Client: The target is a phage tail protein from Desulfovibrionaceae.

Target sequence: MKRYFSPETKSFYIEGVGSIPADAVPVTLEQHIEMQSAKENGKIIQSDENGKPVAVEPPPEPEPEPPTYEELRQTAILEKWPMAAQLEALTEAAEDPARPEKMNQLLADVQEVKAKYPKPEGE

Starting minibinder sequence: QLFKKILKKMKLSKKEKKKLKKEIKKAMKALIKIIKRKAKKKGASGMSKEELEDLKDFYDWFKNMYNYLKSLL

Predicted starting complex, target first:
């Protein structure tokens, strides 16, 4: 069974299984298995200068910036009040007659979150 | 923005994004009704400054989500 590697897509293709990109180069079954094993071990597949697959360590992820007070607030709110729960609370509070109990709890929880993650001075 | 990060993590299909946009519009309409209803009340039973700010923050949050989803669809 003939196998190919596309340097552009960095993917493997098998003759008779879908379309094979025009830039694809032939590879052996052994090469394909080796690359798949490397992928399963957390490596990423790149193309070398000759168009052949190579497995490399993934680049280090950039260090995440610390979350802002706004991100901490919204994350904490969404953890307790997913979007569907927020919609339900607001919908009930907008009814005639109003059922405001969930919205009142949501607003109280928002104030608690704001107190936990206050706006930094000097911003 | 924070909303873009949240939406990416949810990994929603196009159909799911359309449903979310519709539900966000419902939340915005509900908020307008709530604010108008509370604005009719006066004195101590009316809306506090903090409550008004929280309701405005919710509206802006949903409005930003709605506009972003609209731009994708």
């Amino acid at each position: 069974m003939k196998r190919y590697f596309s340097p552009e897509t960095k993917s493997f293709y098998i003759e008779g299984v879908g379309s094979i990109p025009a830039d694809a180069v032939p590879v052996t079954l052994e090469q394909h298995i080796e690359m798949q094993s490397a992928k399963e071990n957390g490596k990423i597949i790149q193309s070398d200068e000759n168009g052949k697959p190579v497995a490399v360590e993934p680049p280090p992820e950039p260090e995440p910036e610390p979350p802002t007070y706004e991100e901490l607030r919204q994350t904490a709110i969404l953890e307790k009040w997913p979007m569907a729960a927020q919609l339900e609370a607001l919908t009930e509070a907008a009814e005639d007659p109003a059922r405001p109990e969930k919205m009142n709890q949501l607003l109280a929880d928002v104030q608690e979150v704001k107190a936990k993650y206050p706006k930094p001075e000097g911003e | 923005q924070l909303f873009k990060k949240i939406l990416k993590k949810m990994k929603l299909s196009k159909k799911e994004k359309k449903k979310l946009k519709k539900e966000i519009k419902k939340a915005m309409k509900a908020l307008i009704k709530i604010i108008k209803r509370k604005a009719k009340k006066k004195g101590a039973s009316g809306m506090s400054k903090e409550e008004l700010e929280d309701l405005k923050d919710f509206y802006d949050w949903f409005k930003n989500m709605y506009n972003y989803l609209k731009s994708l669809l």

Consultant: All structures and binding outcomes discussed here are computed predictions, not measurements.

Client: The first candidate is A30E, in the binder's second helix, where alanine rests against target L90. What happens?

Consultant: It underperforms in silico, so the starting design remains the reference, meaning the best design so far. No reliable binding arrangement emerges. Glutamate is larger than alanine and charged, and probably fits poorly against a nonpolar leucine.

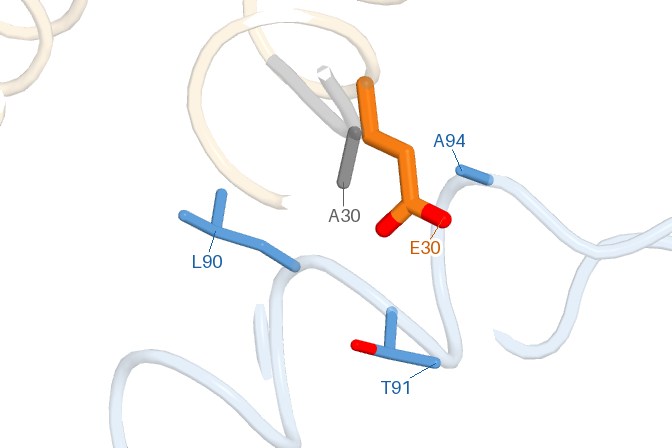
A30E beside target L90, T91 and A94, with the old side chain gray, the new one orange and target residues blue. Only one of the repeated predictions is pictured each time, with dashes for its possible hydrogen bonds; the text goes by what most predictions agree on, which may be fewer bonds.

Client: What about R37K? This helix 2 arginine forms a salt bridge with target D96 and hydrogen bonds to the backbone of A93, A94 and E95.

Consultant: Predicted affinity decreases. Lysine holds no stable contact, and losses elsewhere include the salt bridge from binder K33 to target D96. Charge alone seems insufficient: arginine's branched end can donate hydrogen bonds across a span that lysine cannot cover.

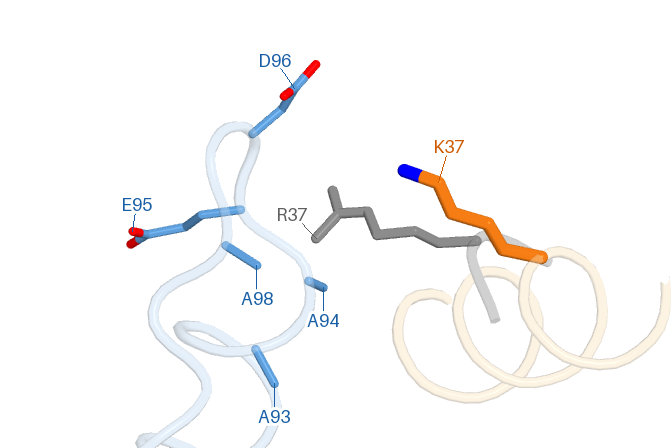
R37K with target A93, A94, E95, D96 and A98.

Client: And the opposite swap, K33R? The lysine lies against target A94, hydrogen bonds to its backbone and pairs with D96.

Consultant: The predicted effect is negative. Arginine keeps only the backbone bond, and binder R37 also loses its salt bridge to target D96. The bulkier end group may disturb how both side chains share this loop.

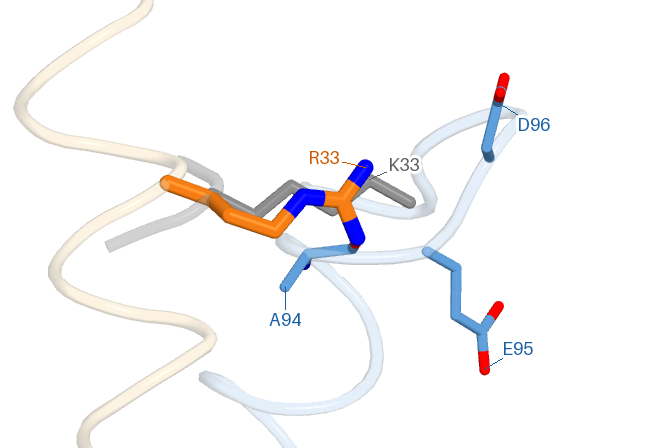
K33R near target A94, E95 and D96.

Client: Next is A30V+D57G. Binder A30 touches target L90, while D57, in helix 3, forms a salt bridge with target K114.

Consultant: This candidate underperforms badly in silico, with no dependable placement on the target. Valine may crowd L90, while glycine removes a charge and tends to weaken helices. Either replacement, or both, could be responsible.

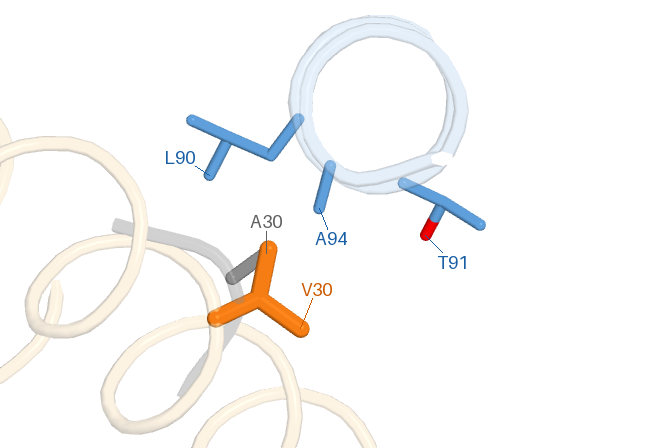
A30V with target L90, T91 and A94.

Client: How does A30Y fare, putting an aromatic ring where alanine meets target L90?

Consultant: Predicted affinity decreases sharply, and the complex is uncertain. Taken with the glutamate result, that suggests there is little room here for more than alanine's methyl group.

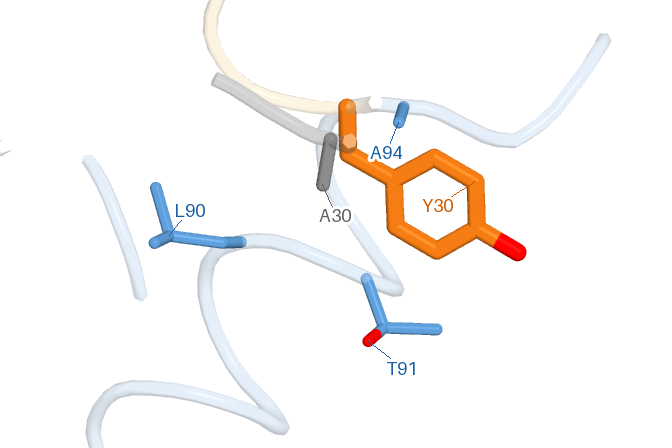
A30Y alongside target L90, T91 and A94.

Client: One helical turn earlier, binder A27 only grazes target L87 and L90. What does A27K do?

Consultant: Its predicted effect is strongly negative, leaving no trustworthy bound structure. Light contact need not mean spare room, and a long, charged lysine probably cannot be accommodated beside these leucines.

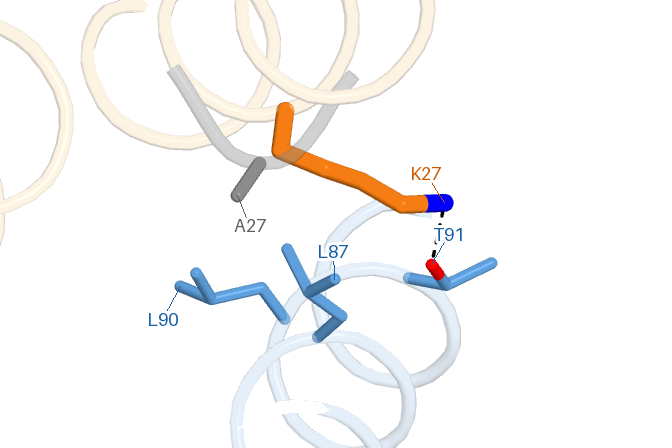
A27K near target L87, L90 and T91.

Client: Consider L2F+F58L. In helix 1, L2 sits against target E71 and Q74; in helix 3, F58 presses on target L106, L107 and V110.

Consultant: The pair outperforms the starting design in silico and becomes the reference. F2 keeps the same partners, while L58 only brushes target Q86, L106 and L107. Binder I24, L55 and W61 gain contacts with target M83, L107 and L78, respectively. A smaller residue at 58 might let its neighbours settle closer, but neither replacement can be credited alone.

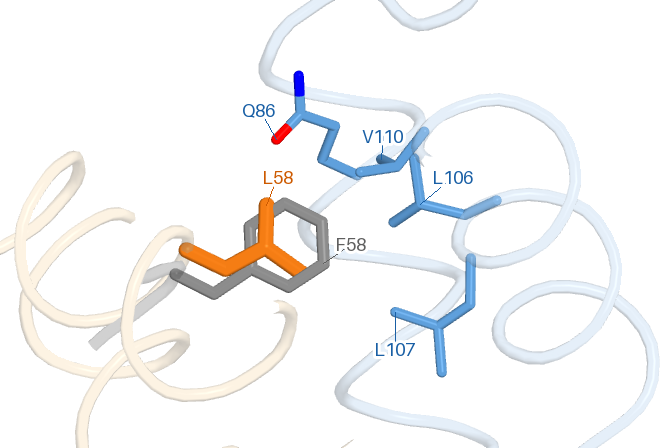
F58L among target Q86, L106, L107 and V110.

Client: What of A39M, at a helix 2 position with no lasting target contact?

Consultant: Predicted affinity is essentially unchanged, and the reference keeps alanine. Methionine does not engage the target either, presumably because it lies outside the interface.

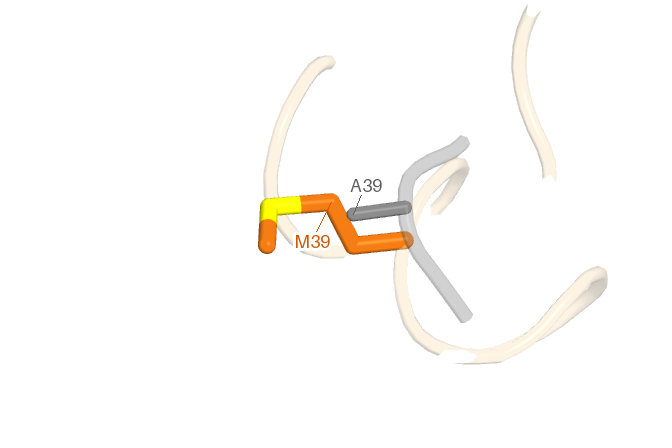
A39M, with no target residue close enough to draw.

Client: L58V shortens the leucine that lightly touches target Q86, L106 and L107. How does that compare?

Consultant: It underperforms the reference in silico. Valine just reaches target V110, although binder F3 gains contact with target Q74. Smaller is not always better here: valine may leave a gap, and its branching near the backbone suits helices less well.

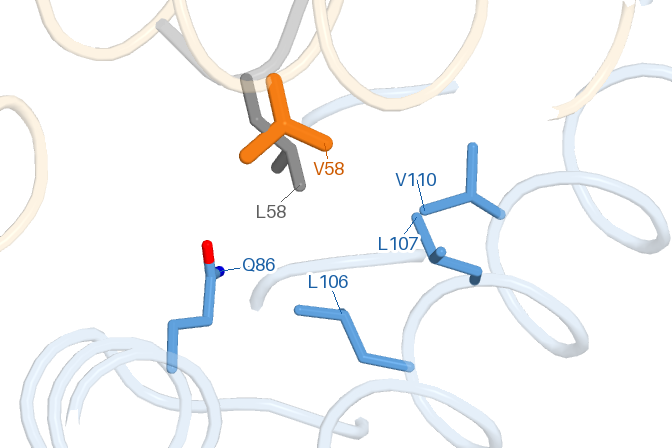
L58V with target Q86, L106, L107 and V110.

Client: Now E50R+D54H, in helix 3. E50 lies against target Q111, both acids hydrogen bond to it, and D54 pairs with target K114.

Consultant: There is a large decrease in predicted affinity, and the binder has no well-defined placement. Removing both negative charges and adding a positive one probably spoils the match to Q111 and K114, though the individual effects cannot be separated.

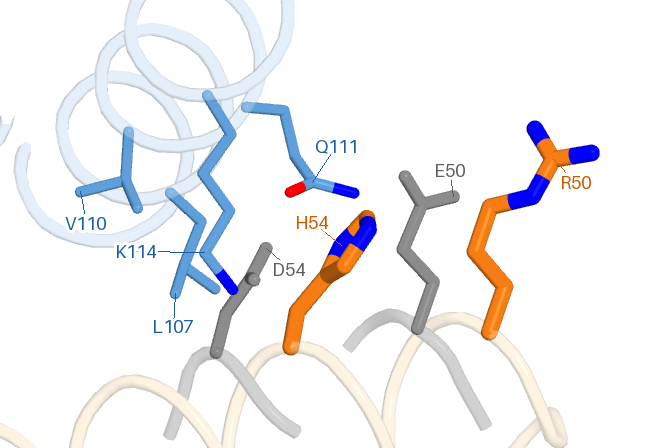
E50R+D54H near target L107, V110, Q111 and K114.

Client: In helix 2, binder L31 nestles against target L90. What follows from L31R?

Consultant: The predicted effect is heavily negative, with no convincing complex. Leucine against leucine shields nonpolar surface from water, whereas arginine would likely bury a charge there.

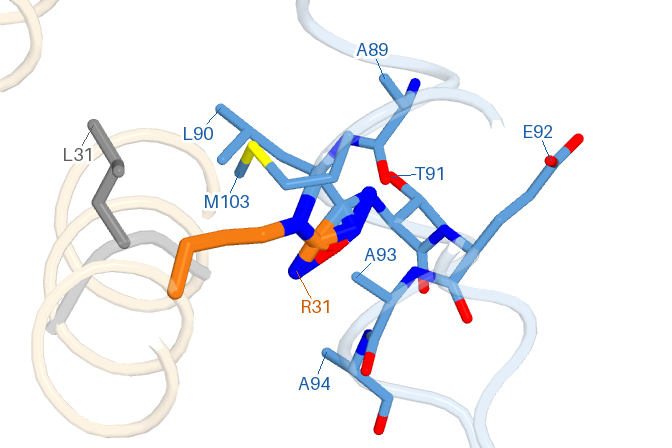
L31R with nearby target residues, including L90, A93, A94 and M103.

Client: A27L puts a nonpolar side chain where alanine skims target L87 and L90. What is the result?

Consultant: It underperforms by a wide margin in silico, and its position on the target is unresolved. Since lysine and leucine both do poorly, size is a likelier obstacle than charge alone.

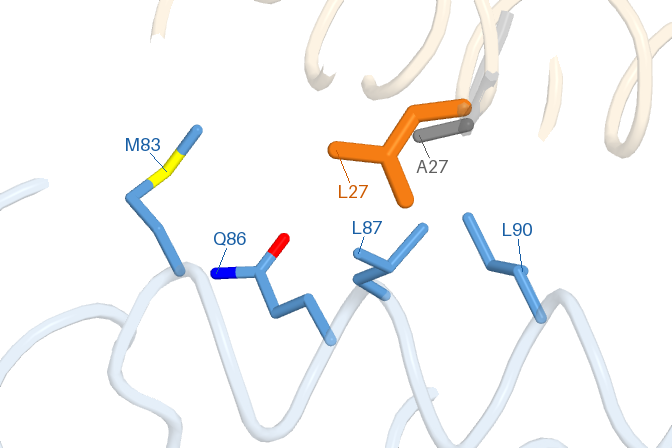
A27L beside target M83, Q86, L87 and L90.

Client: And I34L? This helix 2 isoleucine fits against target L90, A93, A94 and M103.

Consultant: Predicted affinity decreases steeply, and no reliable arrangement remains. The two side chains have the same atoms but branch differently, so this patch appears to select for shape as well as nonpolar character.

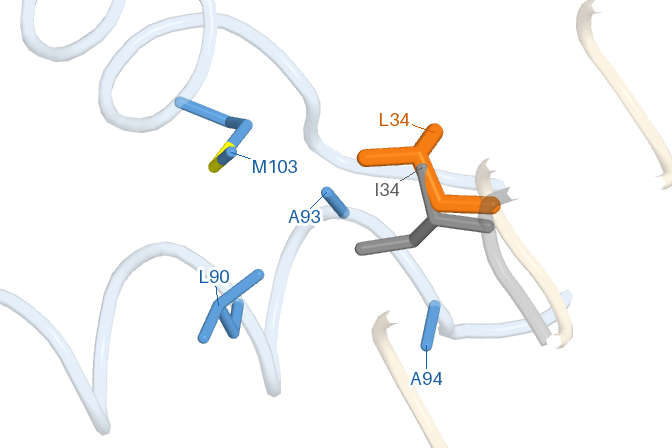
I34L among target L90, A93, A94 and M103.

Client: What happens with F62H, in helix 3, where phenylalanine contacts target M83, Q86 and L90?

Consultant: Predicted affinity increases, and F62H joins L2F+F58L in the reference. Histidine stays against M83 and hydrogen bonds to Q86. Binder F2, A27 and L58 also gain packing with target E70, L87 and L106, respectively. A smaller, polar ring plausibly suits a spot where methionine and glutamine meet.

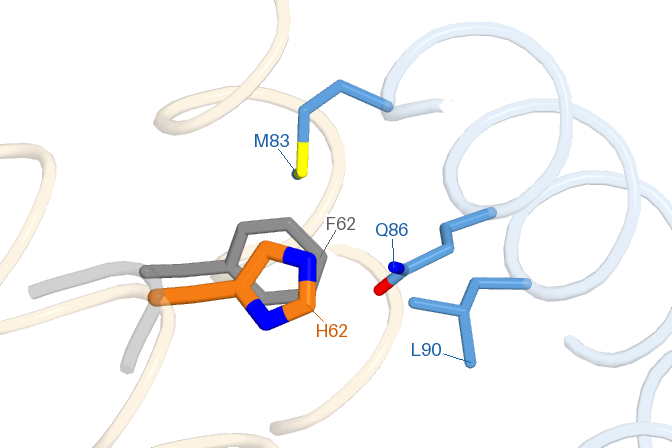
F62H with target M83, Q86 and L90.

Client: L55A trims a helix 3 leucine that leans on target L107. Does it matter?

Consultant: Yes, the predicted effect is negative. Alanine scarcely reaches L107, and binder L31 loses its contact with target L90. Leucine's bulk probably helps seat the binder.

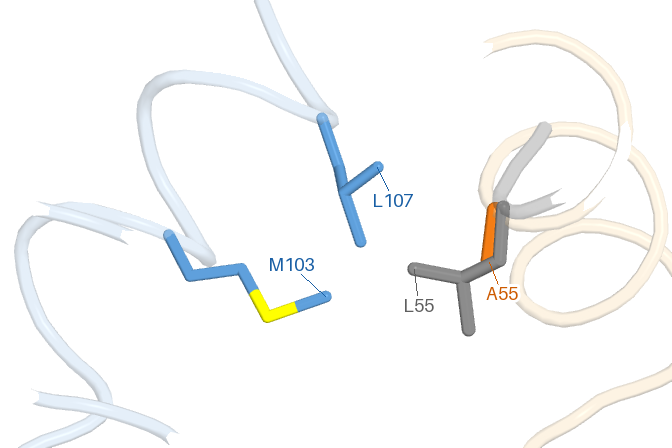
L55A near target M103 and L107.

Client: How about E51D, in the same helix? The glutamate makes only glancing contact with target L107.

Consultant: It performs about the same in silico and is not carried forward. Aspartate sits more closely on L107, while binder F2 and K26 lose contact with target E70 and L87, respectively. With the charge preserved, length seems to matter little.

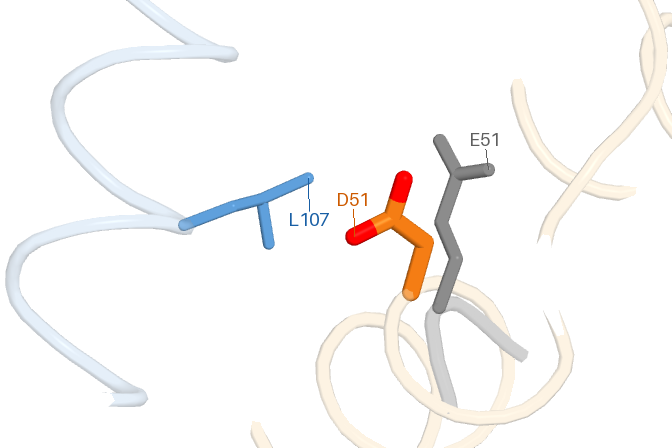
E51D beside target L107.

Client: L20E introduces a charge in helix 2, where leucine rests on target M83. What comes of it?

Consultant: The predicted effect is roughly neutral, so the reference stands. Glutamate hardly touches M83, and the same F2 and K26 contacts disappear. Those losses do not explain the tolerance; perhaps the charge can stay exposed to water.

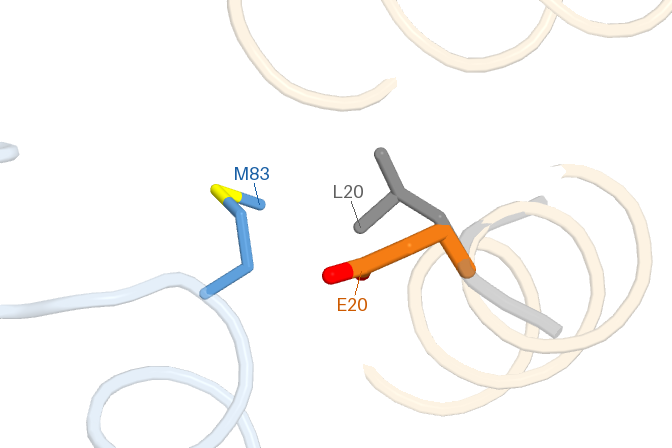
L20E next to target M83.

Client: Take K5E+K38L. K5, in helix 1, forms a salt bridge with target E71, and K38, in helix 2, grazes target M103.

Consultant: Together they underperform in silico. Neither new side chain keeps a target contact, and binder R37 loses its hydrogen bond to the backbone of target A93. Repulsion from E71 or a shift near R37 could contribute, but the pair leaves the cause open.

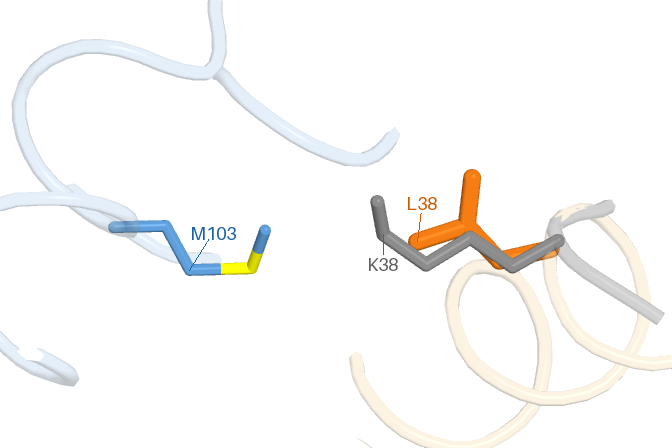
K38L near target M103.

Client: What about W61F? This helix 3 tryptophan hydrogen bonds to target Q74 and lies against Q74, I77 and L78.

Consultant: The predicted effect is positive, making this the reference. Phenylalanine contacts target Q74, L78 and M83, and binder E53 gains a salt bridge with target K114. The hydrogen bond goes, as do the K5 salt bridge and the contacts of binder F2 and K26 with target E70 and L87. The compact ring may fit the nonpolar patch well enough to outweigh those losses.

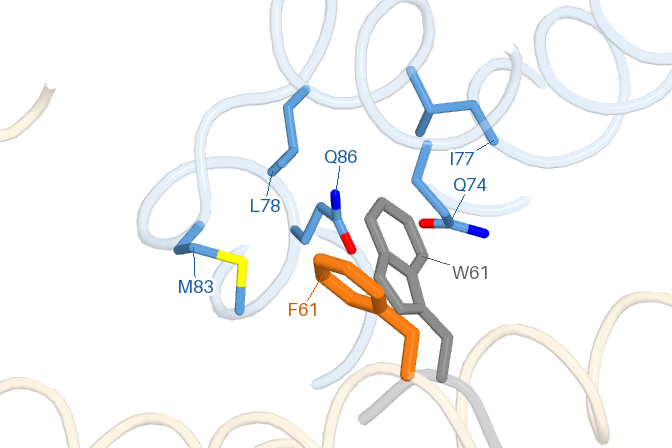
W61F among target Q74, I77, L78, M83 and Q86.

Client: Which design is best overall?

Consultant: The one carrying L2F+F58L+W61F+F62H. It far outperforms the start in silico, and its interface is modelled with confidence.

Final sequence: QFFKKILKKMKLSKKEKKKLKKEIKKAMKALIKIIKRKAKKKGASGMSKEELEDLKDLYDFHKNMYNYLKSLL

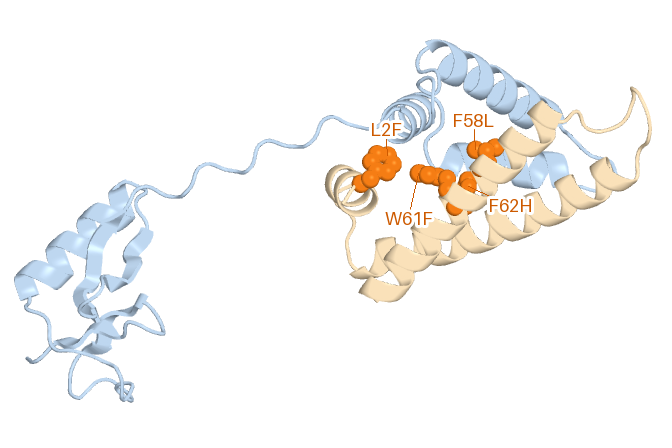
The whole final complex, with the target pale blue, the binder pale orange and side chains that differ from the start as orange spheres.

Client: So what does this target want from a binder?

Consultant: The predictions favor a closely fitted, nonpolar helix 2 around target L87, L90 and A94, with alanines at binder positions 27 and 30, leucine at 31 and isoleucine at 34. Beside them, they favor lysine at 33 and arginine at 37, engaging target D96 and the nearby backbone.

In helix 3, they favor leucine at 55 against target L107, phenylalanine at 61 against L78 and M83, and histidine at 62 against M83, although its hydrogen bond to Q86 is not evident in the final model. Acids at 50 and 54, facing target Q111 and K114, are supported as a pair. So are phenylalanine at 2 and leucine at 58, where valine does less well.

The predictions argue against added bulk at 27 or 30, arginine at 31, and trimming 55. Even conservative replacements at 33, 34 and 37 lower predicted affinity, while the changes tried at 20, 39 and 51 make little difference.